# A nanobody against UPF0246 protein CLL_A2361

The nanobody covers a patch of loops and an adjoining helix on UPF0246 protein CLL_A2361 from Clostridium botulinum, where nonpolar side chains lie among polar and acidic ones. Every structure and outcome here is a computational prediction, and none comes from an assay.

Target sequence: MLVVISPAKTLDFNNINETLPMTNPKFLKEAKILVEELKNYDSYSLGKLMKTSDKLSLLNKNRFDIWNESFDNSRQCLIAFKGEVFKGMDVGSFNIEDLFYTNDHLRILSGLYGVLNPFDGVNPYRLEMGTKLSFNNYKNLYDYWKDKLKYKLIEDIKSTGNNTLVNLASYEYFKSIEGIDILDTSINIVTPIFKEYRNGKYKIVTMKAKKARGLMVSFIMKNKINNIEDLKKFDLEGYLYNEDLSNNNNLVFTLEN

Starting nanobody: EVQLVESGGGLVQAGGSLRLSCAASGFTFSSSAFGWYRQAPGKQRVVVAMITRSGLTAYPDSVKGRFTISRDNAKNTVYLQMNSLKPEDTAVYYCAKIGEIVKPEDLHWGQGTQVTVSS

Computed backbone of the complex, before any changes:
């Protein structure tokens, strides 16, 4: 079974791991087309497009200007992405068996790269999948990517020996692959949901839910989980599977306070 | 003491093949992961293949489809099959034992074997 997650908005290239292999993103040619289009934007226009501060917009302008297909300033995306999901994953605690299992069983969605394998080299960038970039008759990035991401993911899901897709991505990113189970009806999508008991009911607490998505990835990769029944055994940080709140596609895990 | 001895290097014409061997001793071979690394003159040492204890492999795209890492637990030996060699593959090739966490300081190196690919 294959896991999908969102990227992080923050990247850190200070953690160099020169001992791991680095591969090219599957859609590196398509990423280059997007970068060439984004190079036509000045810092101010990027800031309007991406709804970023002047400082971050200038950083992004510089990132696109120096972006290239070589690995000179690249890092494996699994190591480069930071944020609550990646903090919860705690990749620094993965041994080599965990890292290689992760490379085969995790995919990271990206507005710029489409879909990344964990060992794929990325340059510093910021481009959210929901960004309304219109060019060459494409309305937005969802139109640009179309079914390309779904075809790669179908192949990768099937190579795991279990046709289950575990959705741990935000909707902004998952929207880029919506209909994958229509395109190939052998694909089964399950969505883990993390709720906390608050004020007499179970609620999603956004920051805790992001961390819990990372904990679920860590659980899957360290224990080599490849089926739904073993996925329900997730119990990190006090979460427990809640059968009453769950159905065939939504696996609810609850935290008691 | 961890010992790794590489062999099988040499001079070969472009398009040719070589098989490198790494004889290992002084540790439990079957419980270890291994890698092949190379260093061209004036450049950093870089990974060209890795193999886990369970036999999972990974390659950088520069050698993928041309290089194959394998292990023989009965002979305590790691191999690198190199096909369709290019002049850019010219380097000293090192076998490495990989520690629990993949970090440069946790790698144990062999002395290396020279591979020279002529055009």
């Amino acid at each position: 079974m294959l896991v999908v997650i969102s990227p992080a908005k923050t990247l850190d290239f200070n953690n160099i791991n020169e001992t791991l292999p680095m591969t090219n993103p599957k859609f590196l040619k398509e990423a280059k087309i997007l970068v060439e289009e984004l190079k036509n934007y000045d810092s101010y226009s990027l800031g309007k497009l991406m709804k970023t501060s002047d400082k971050l917009s200038l950083l992004n302008k510089n990132r696109f200007d120096i972006w290239n297909e070589s690995f000179d300033n690249s890092r494996q995306c699994l190591i480069a992405f930071k944020g609550e999901v990646f903090k919860g994953m705690d990749v620094g605690s993965f041994n080599i068996e965990d890292l290689f299992y992760t490379n085969d069983h995790l995919r990271i969605l990206s507005g710029l790269y489409g879909v990344l394998n964990p060992f794929d080299g990325v340059n510093p960038y910021r481009l959210e999948m929901g960004t309304k970039l219109s060019f060459n008759n494409y309305k937005n990035l969802y139109d640009y990517w179309k079914d390309k991401l779904k075809y790669k993911l179908i192949e990768d899901i099937k190579s795991t020996g279990n046709n289950t897709l575990v959705n741990l991505a935000s909707y902004e990113y998952f929207k880029s692959i919506e209909g994958i189970d229509i395109l190939d009806t052998s694909i089964n999508i399950v969505t883990p949901i993390f709720k906390e008991y608050r004020n007499g009911k179970y609620k999603i607490v956004t920051m805790k839910a992001k961390k819990a998505r990372g904990l679920m990835v860590s659980f899957i990769m360290k224990n080599k989980i490849n089926n739904i029944e073993d996925l329900k055994k997730f119990d990190l940080e006090g979460y427990l599977y809640n059968e009453d709140l769950s159905n065939n596609n939504n696996l609810v895990f609850t935290l008691e306070n | 003491e961890v010992q790794l001895v590489e062999s099988g290097g040499g001079l070969v014409q472009a398009g040719g093949s070589l098989r490198l061997s790494c004889a290992a001793s002084g540790f439990t071979f079957s419980s270890s992961a291994f890698g092949w690394y190379r260093q061209a003159p004036g450049k950093q040492r870089v990974v060209v293949a890795m193999i886990t204890r369970s036999g999972l492999t990974a390659y950088p795209d520069s050698v993928k489809g041309r290089f194959t890492i394998s292990r023989d637990n009965a002979k305590n030996t790691v191999y690198l099959q190199m096909n369709s060699l290019k002049p850019e593959d010219t380097a000293v090739y090192y076998c490495a034992k990989i520690g629990e966490i993949v970090k440069p300081e946790d790698l144990h190196w062999g002395q290396g074997t020279q591979v020279t690919v002529s055009s």

Residues are numbered sequentially along each chain, not by an antibody scheme. In the starting model, the binder's framework lies along the target loop from T19 to N24, CDR2 faces the helix bearing I96, E97 and F100, and CDR3 reaches both. Each candidate is made from the running best and compared with it.

## CDR2 between loop and helix

A58→P, in CDR2, is predicted to impair binding severely. The alanine rests against target P21, F100 and F119, whereas the proline variant has no reliable placement on the target. Proline restricts the backbone and lacks an amide hydrogen, so it may distort this strand.

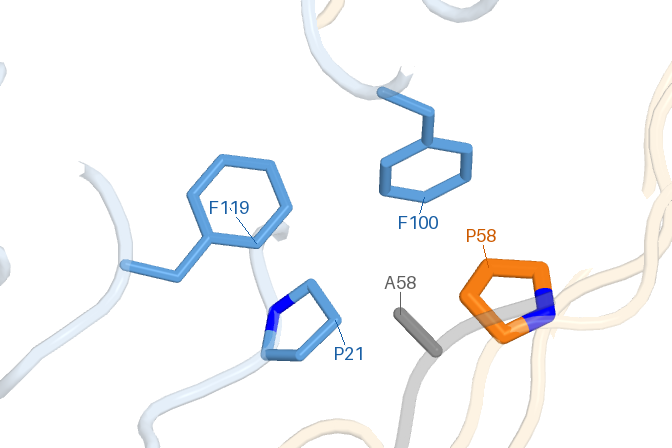
Binder A58→P near target P21, F100 and F119, with the old side chain gray, the new one orange and target residues blue. Here and below, any dashes link polar atoms that lie close in one sampled model; the text counts only contacts that most of the models share.

With M50→S, also in CDR2, the modelled interface deteriorates sharply. Methionine spans target L20 and P21 in the loop and I96 and F100 in the helix. With serine the complex is uncertain, plausibly because a short polar group cannot fill this nonpolar space.

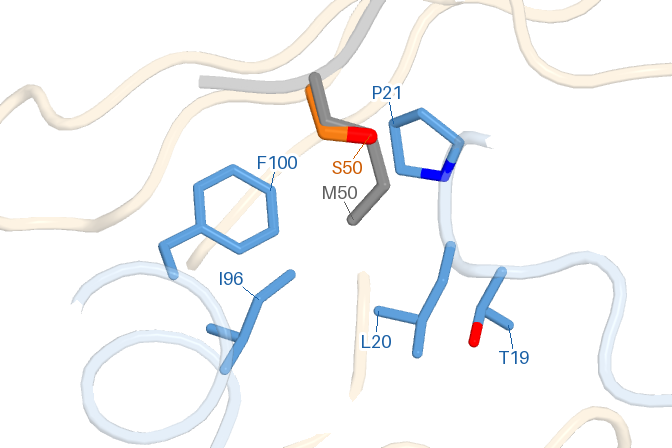
Binder M50→S beside target L20, P21, I96 and F100.

## Around the helix and target E97

R53→K/V102→F, in CDR2 and CDR3, leaves predicted binding about the same. Lysine keeps arginine's backbone hydrogen bond and packing with target E97. Valine touches target T19, L20 and I96 and bonds to N17 through its backbone, while phenylalanine meets V91, G92 and L99. Binder I101 picks up N17 and T19, so the rearrangement may amount to an even trade. Neither mutation is kept.

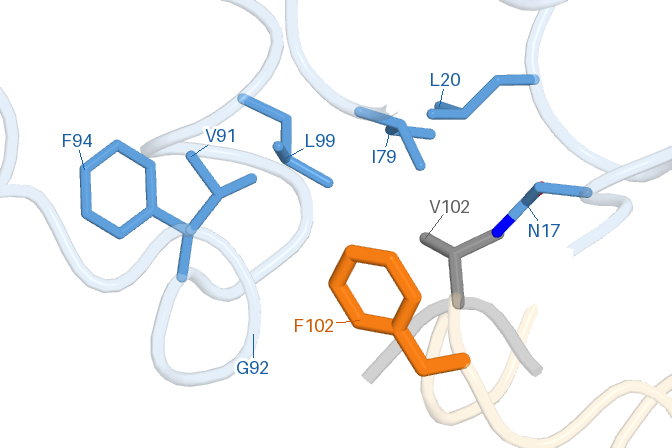
Binder V102→F among target N17, L20, V91, G92 and L99.

The CDR2 mutation T52→W is predicted to impair binding greatly. Threonine fits against target I96, E97 and F100 and hydrogen-bonds to E97. No dependable arrangement emerges with tryptophan, whose double ring is probably too bulky this close to the helix.

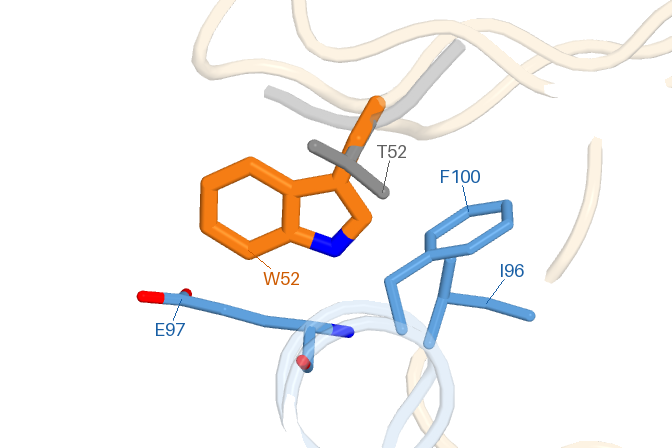
Binder T52→W facing target I96, E97 and F100.

The modelled interface holds steady under R53→S/P104→S, and the pair is set aside. Serine 53 retains the backbone hydrogen bond to target E97 and replaces arginine's packing with a side-chain hydrogen bond. In CDR3, serine 104 only grazes target T19, against which proline sits. Neither original side chain appears essential.

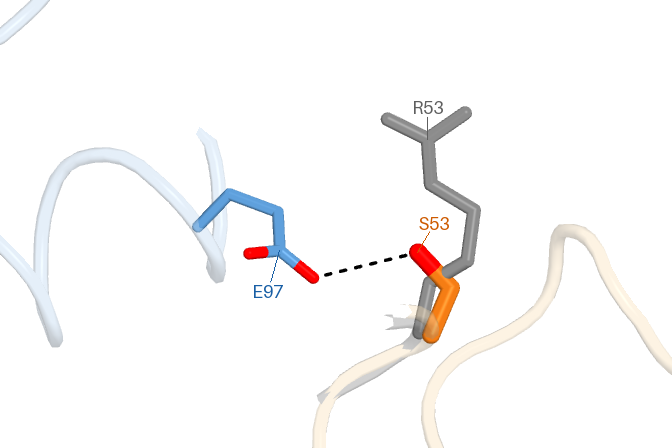
Binder R53→S next to target E97.

R53→K alone makes no appreciable difference to predicted binding. Both long, positive residues lie against target E97 and bond to it through the backbone, as suits a conservative exchange. The starting design remains the running best.

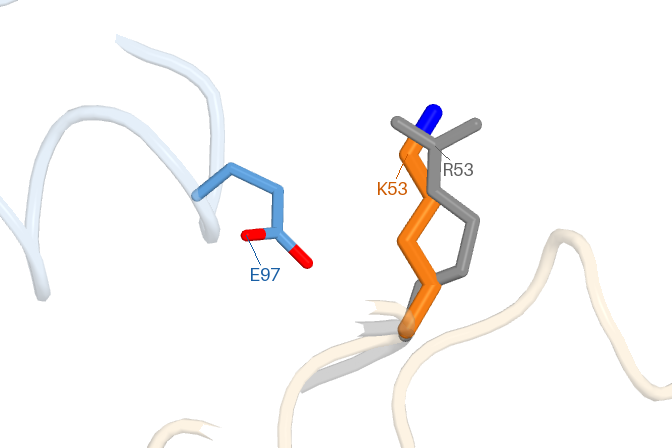
Binder R53→K next to target E97.

## CDR3 at target T19

L107→F, in CDR3, is predicted to improve binding and gives the new running best. Both side chains lean on target T19, while binder V102 gives up its packing there. The flat ring may cover the threonine more fully, though the contacts alone do not explain the gain.

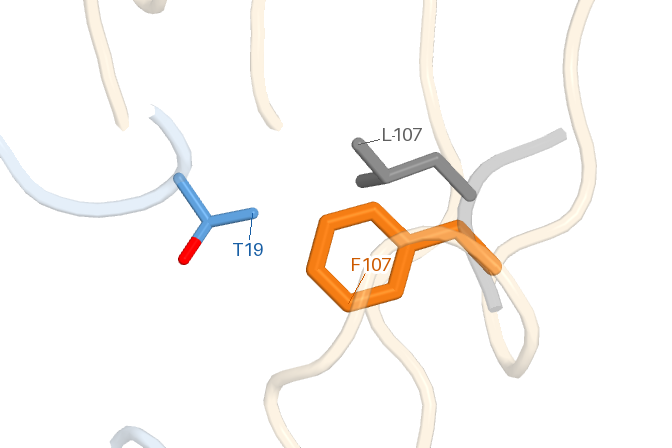
Binder L107→F beside target T19.

## The stretch from target N95 to F100

Predicted binding is essentially unchanged by T52→N/S54→R in CDR2, and neither mutation carries forward. Asparagine keeps threonine's contacts with target E97 and F100 and adds a hydrogen bond to E97 that threonine lacks in the running best. Serine 54 now only brushes E97, and arginine finds no lasting partner despite that nearby acid.

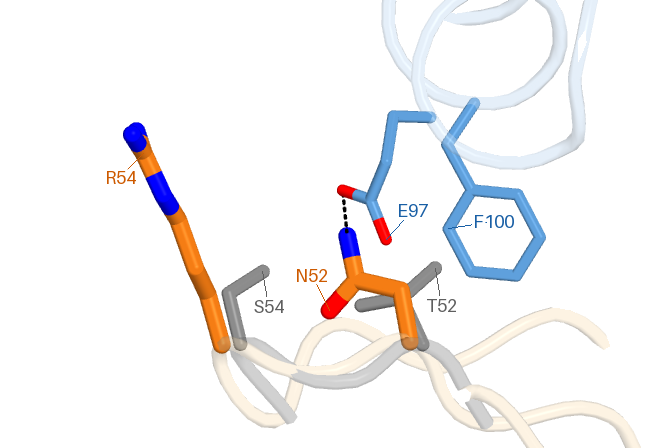
Binder T52→N/S54→R near target E97 and F100.

M50→S, now alongside binder F107, is predicted to impair binding heavily. Of methionine's target partners L20, P21, I96 and F100, serine reaches only F100. This supports the idea that position 50 must bridge loop and helix.

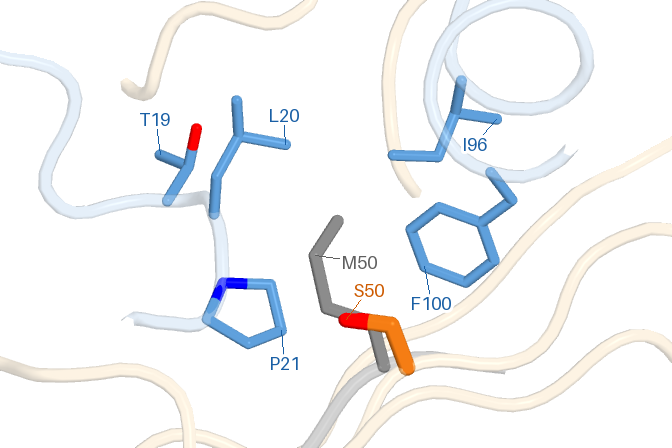
Binder M50→S with target L20, P21, I96 and F100.

With E100→D in CDR3, the modelled interface deteriorates markedly. Glutamate makes only glancing contact with target N95, and the shorter aspartate has no stable contact. Nearby, binder V102 leaves target I96 and L99, while binder I101 settles on T19 and L20. That shift in CDR3 may matter more than the small direct loss.

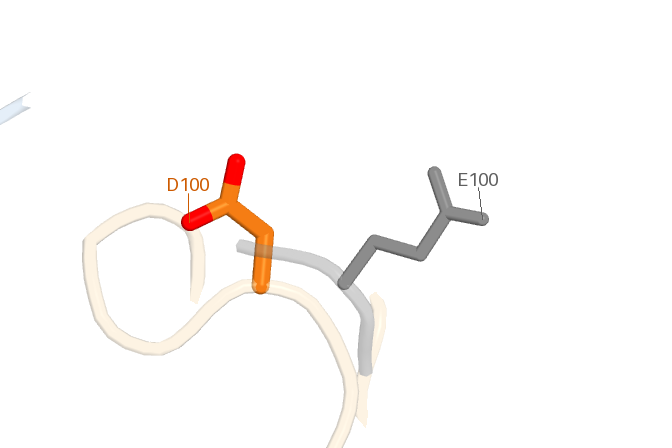
Binder E100→D, with the old binder laid onto the new pose and no target residue near enough to draw.

## Target F100 and the neighbouring loop

The modelled interface improves with A58→D/I101→R, and both mutations join the running best. Alanine 58 here touches only target F100, whereas aspartate also reaches P21. In CDR3, isoleucine 101 has no consistent partner, and arginine skims target G92 and F94. Because the mutations arrive together, neither can be credited alone.

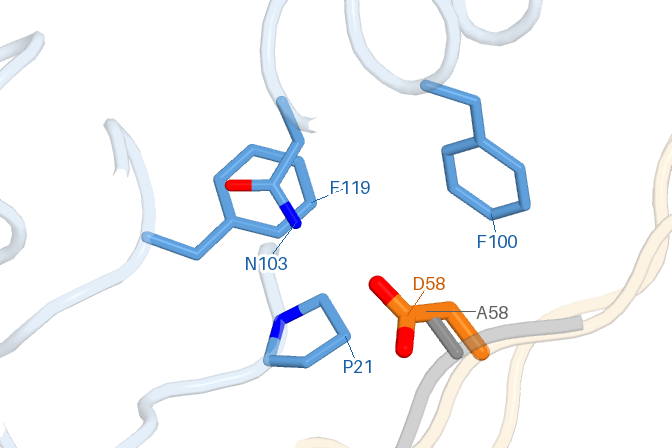
Binder A58→D near target P21, F100, N103 and F119.

P104→A, in CDR3, has little effect on predicted binding and is not retained. Proline's packing against target T19 dwindles to a light touch with alanine, suggesting that this contact contributes little.

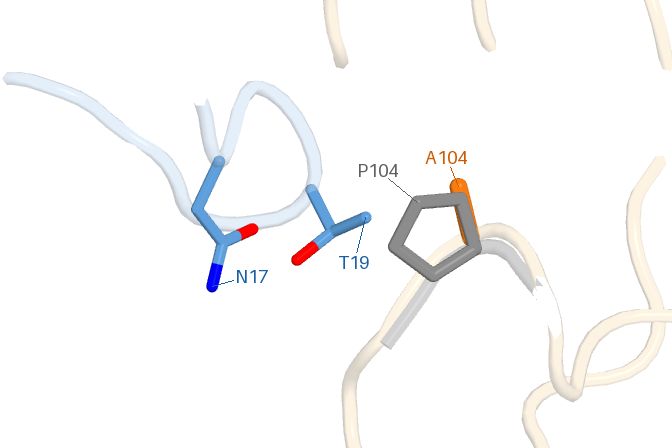
Binder P104→A near target N17 and T19.

When M50→S is made in the binder carrying D58, R101 and F107, the modelled interface deteriorates drastically. Methionine contacts target P21, I96 and F100, while the serine variant cannot be positioned with confidence. The gains elsewhere apparently cannot replace this nonpolar bridge.

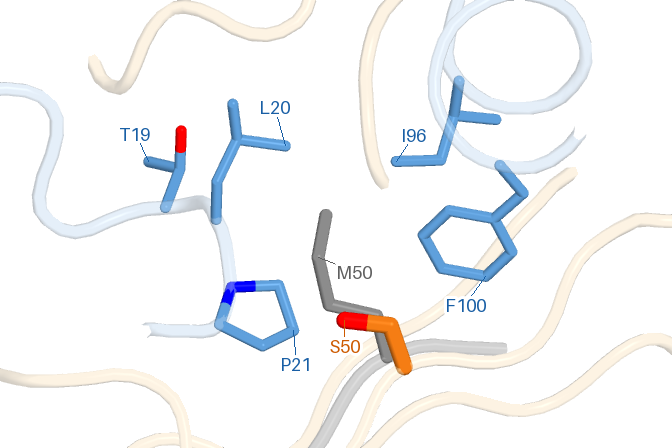
Binder M50→S among target T19, L20, P21, I96 and F100.

L56→F, in CDR2, is predicted to impair binding. Leucine nestles against target F100, but phenylalanine hardly meets it, and a new contact between binder D58 and target F119 does not compensate. The rigid ring probably cannot adopt the fit of the branched chain.

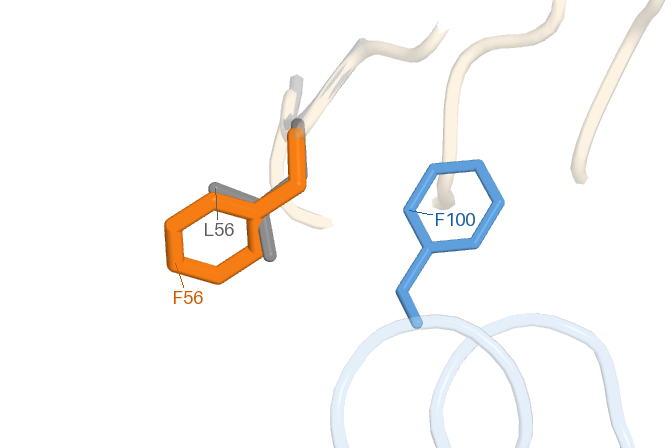
Binder L56→F beside target F100.

D58→K, in CDR2, is predicted to improve binding and enters the running best. Aspartate touches target P21 and F100. Lysine keeps F100, trades P21 for F119 and forms a salt bridge with target D104. Its shape likely suits the site, with a hydrocarbon stem for the aromatic rings and a positive tip for the acid beyond them.

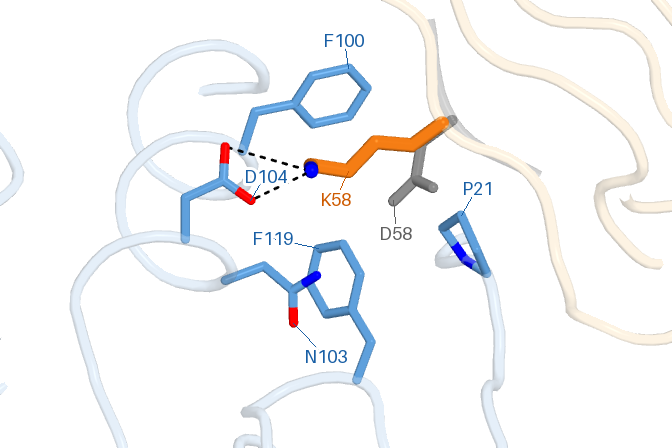
Binder D58→K with target P21, F100, D104 and F119.

Under M50→F in CDR2, the modelled interface deteriorates severely. Phenylalanine retains methionine's contacts with target P21, I96 and F100 and adds T19. However, binder T52 loses target I96, and binder K58 loses target F119. The stiff ring may wedge the surfaces apart where flexible methionine conforms to them.

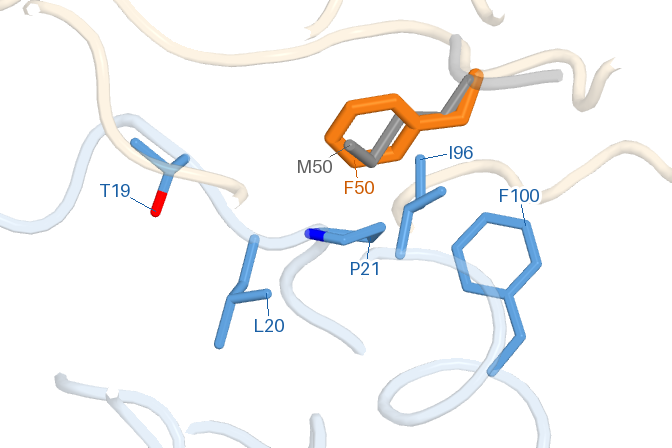
Binder M50→F among target T19, P21, I96 and F100.

## The whole interface

The overall best design carries A58→K/I101→R/L107→F. Its predicted binding is much better than that of the start, and its interface is modelled with confidence.

Final nanobody: EVQLVESGGGLVQAGGSLRLSCAASGFTFSSSAFGWYRQAPGKQRVVVAMITRSGLTKYPDSVKGRFTISRDNAKNTVYLQMNSLKPEDTAVYYCAKIGERVKPEDFHWGQGTQVTVSS

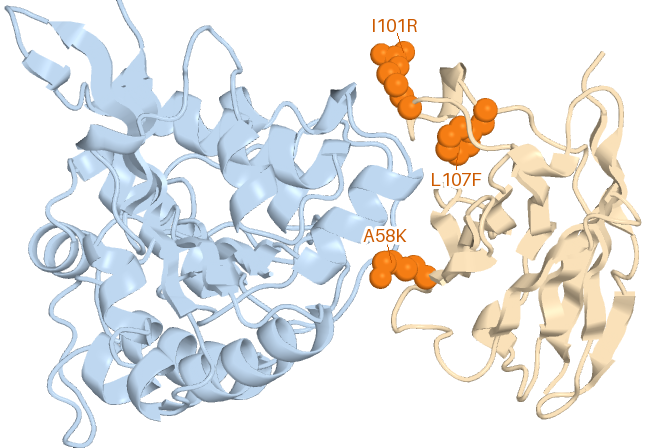
The final complex, with the target pale blue, the binder pale orange and side chains that differ from the start as orange spheres.

The predictions favor a binder that closely covers target P21, I96 and F100. In CDR2, that means flexible, nonpolar methionine at 50, a compact residue at 52, leucine at 56 and lysine at 58 to reach target D104. Along the target loop, they prefer phenylalanine to leucine at binder 107. Framework residues Y37, V47, P60 and D61 also contact that loop, though no candidate varies them.

In CDR3, glutamate is favored over aspartate at 100, while arginine at 101 has support only as part of a pair. Binder positions 53 and 104 tolerate the substitutions tried. The choices to avoid are serine or phenylalanine at 50, tryptophan at 52, phenylalanine at 56, proline at 58 and aspartate at 100. Around the target's nonpolar patch, the models favor a matching shape over added bulk.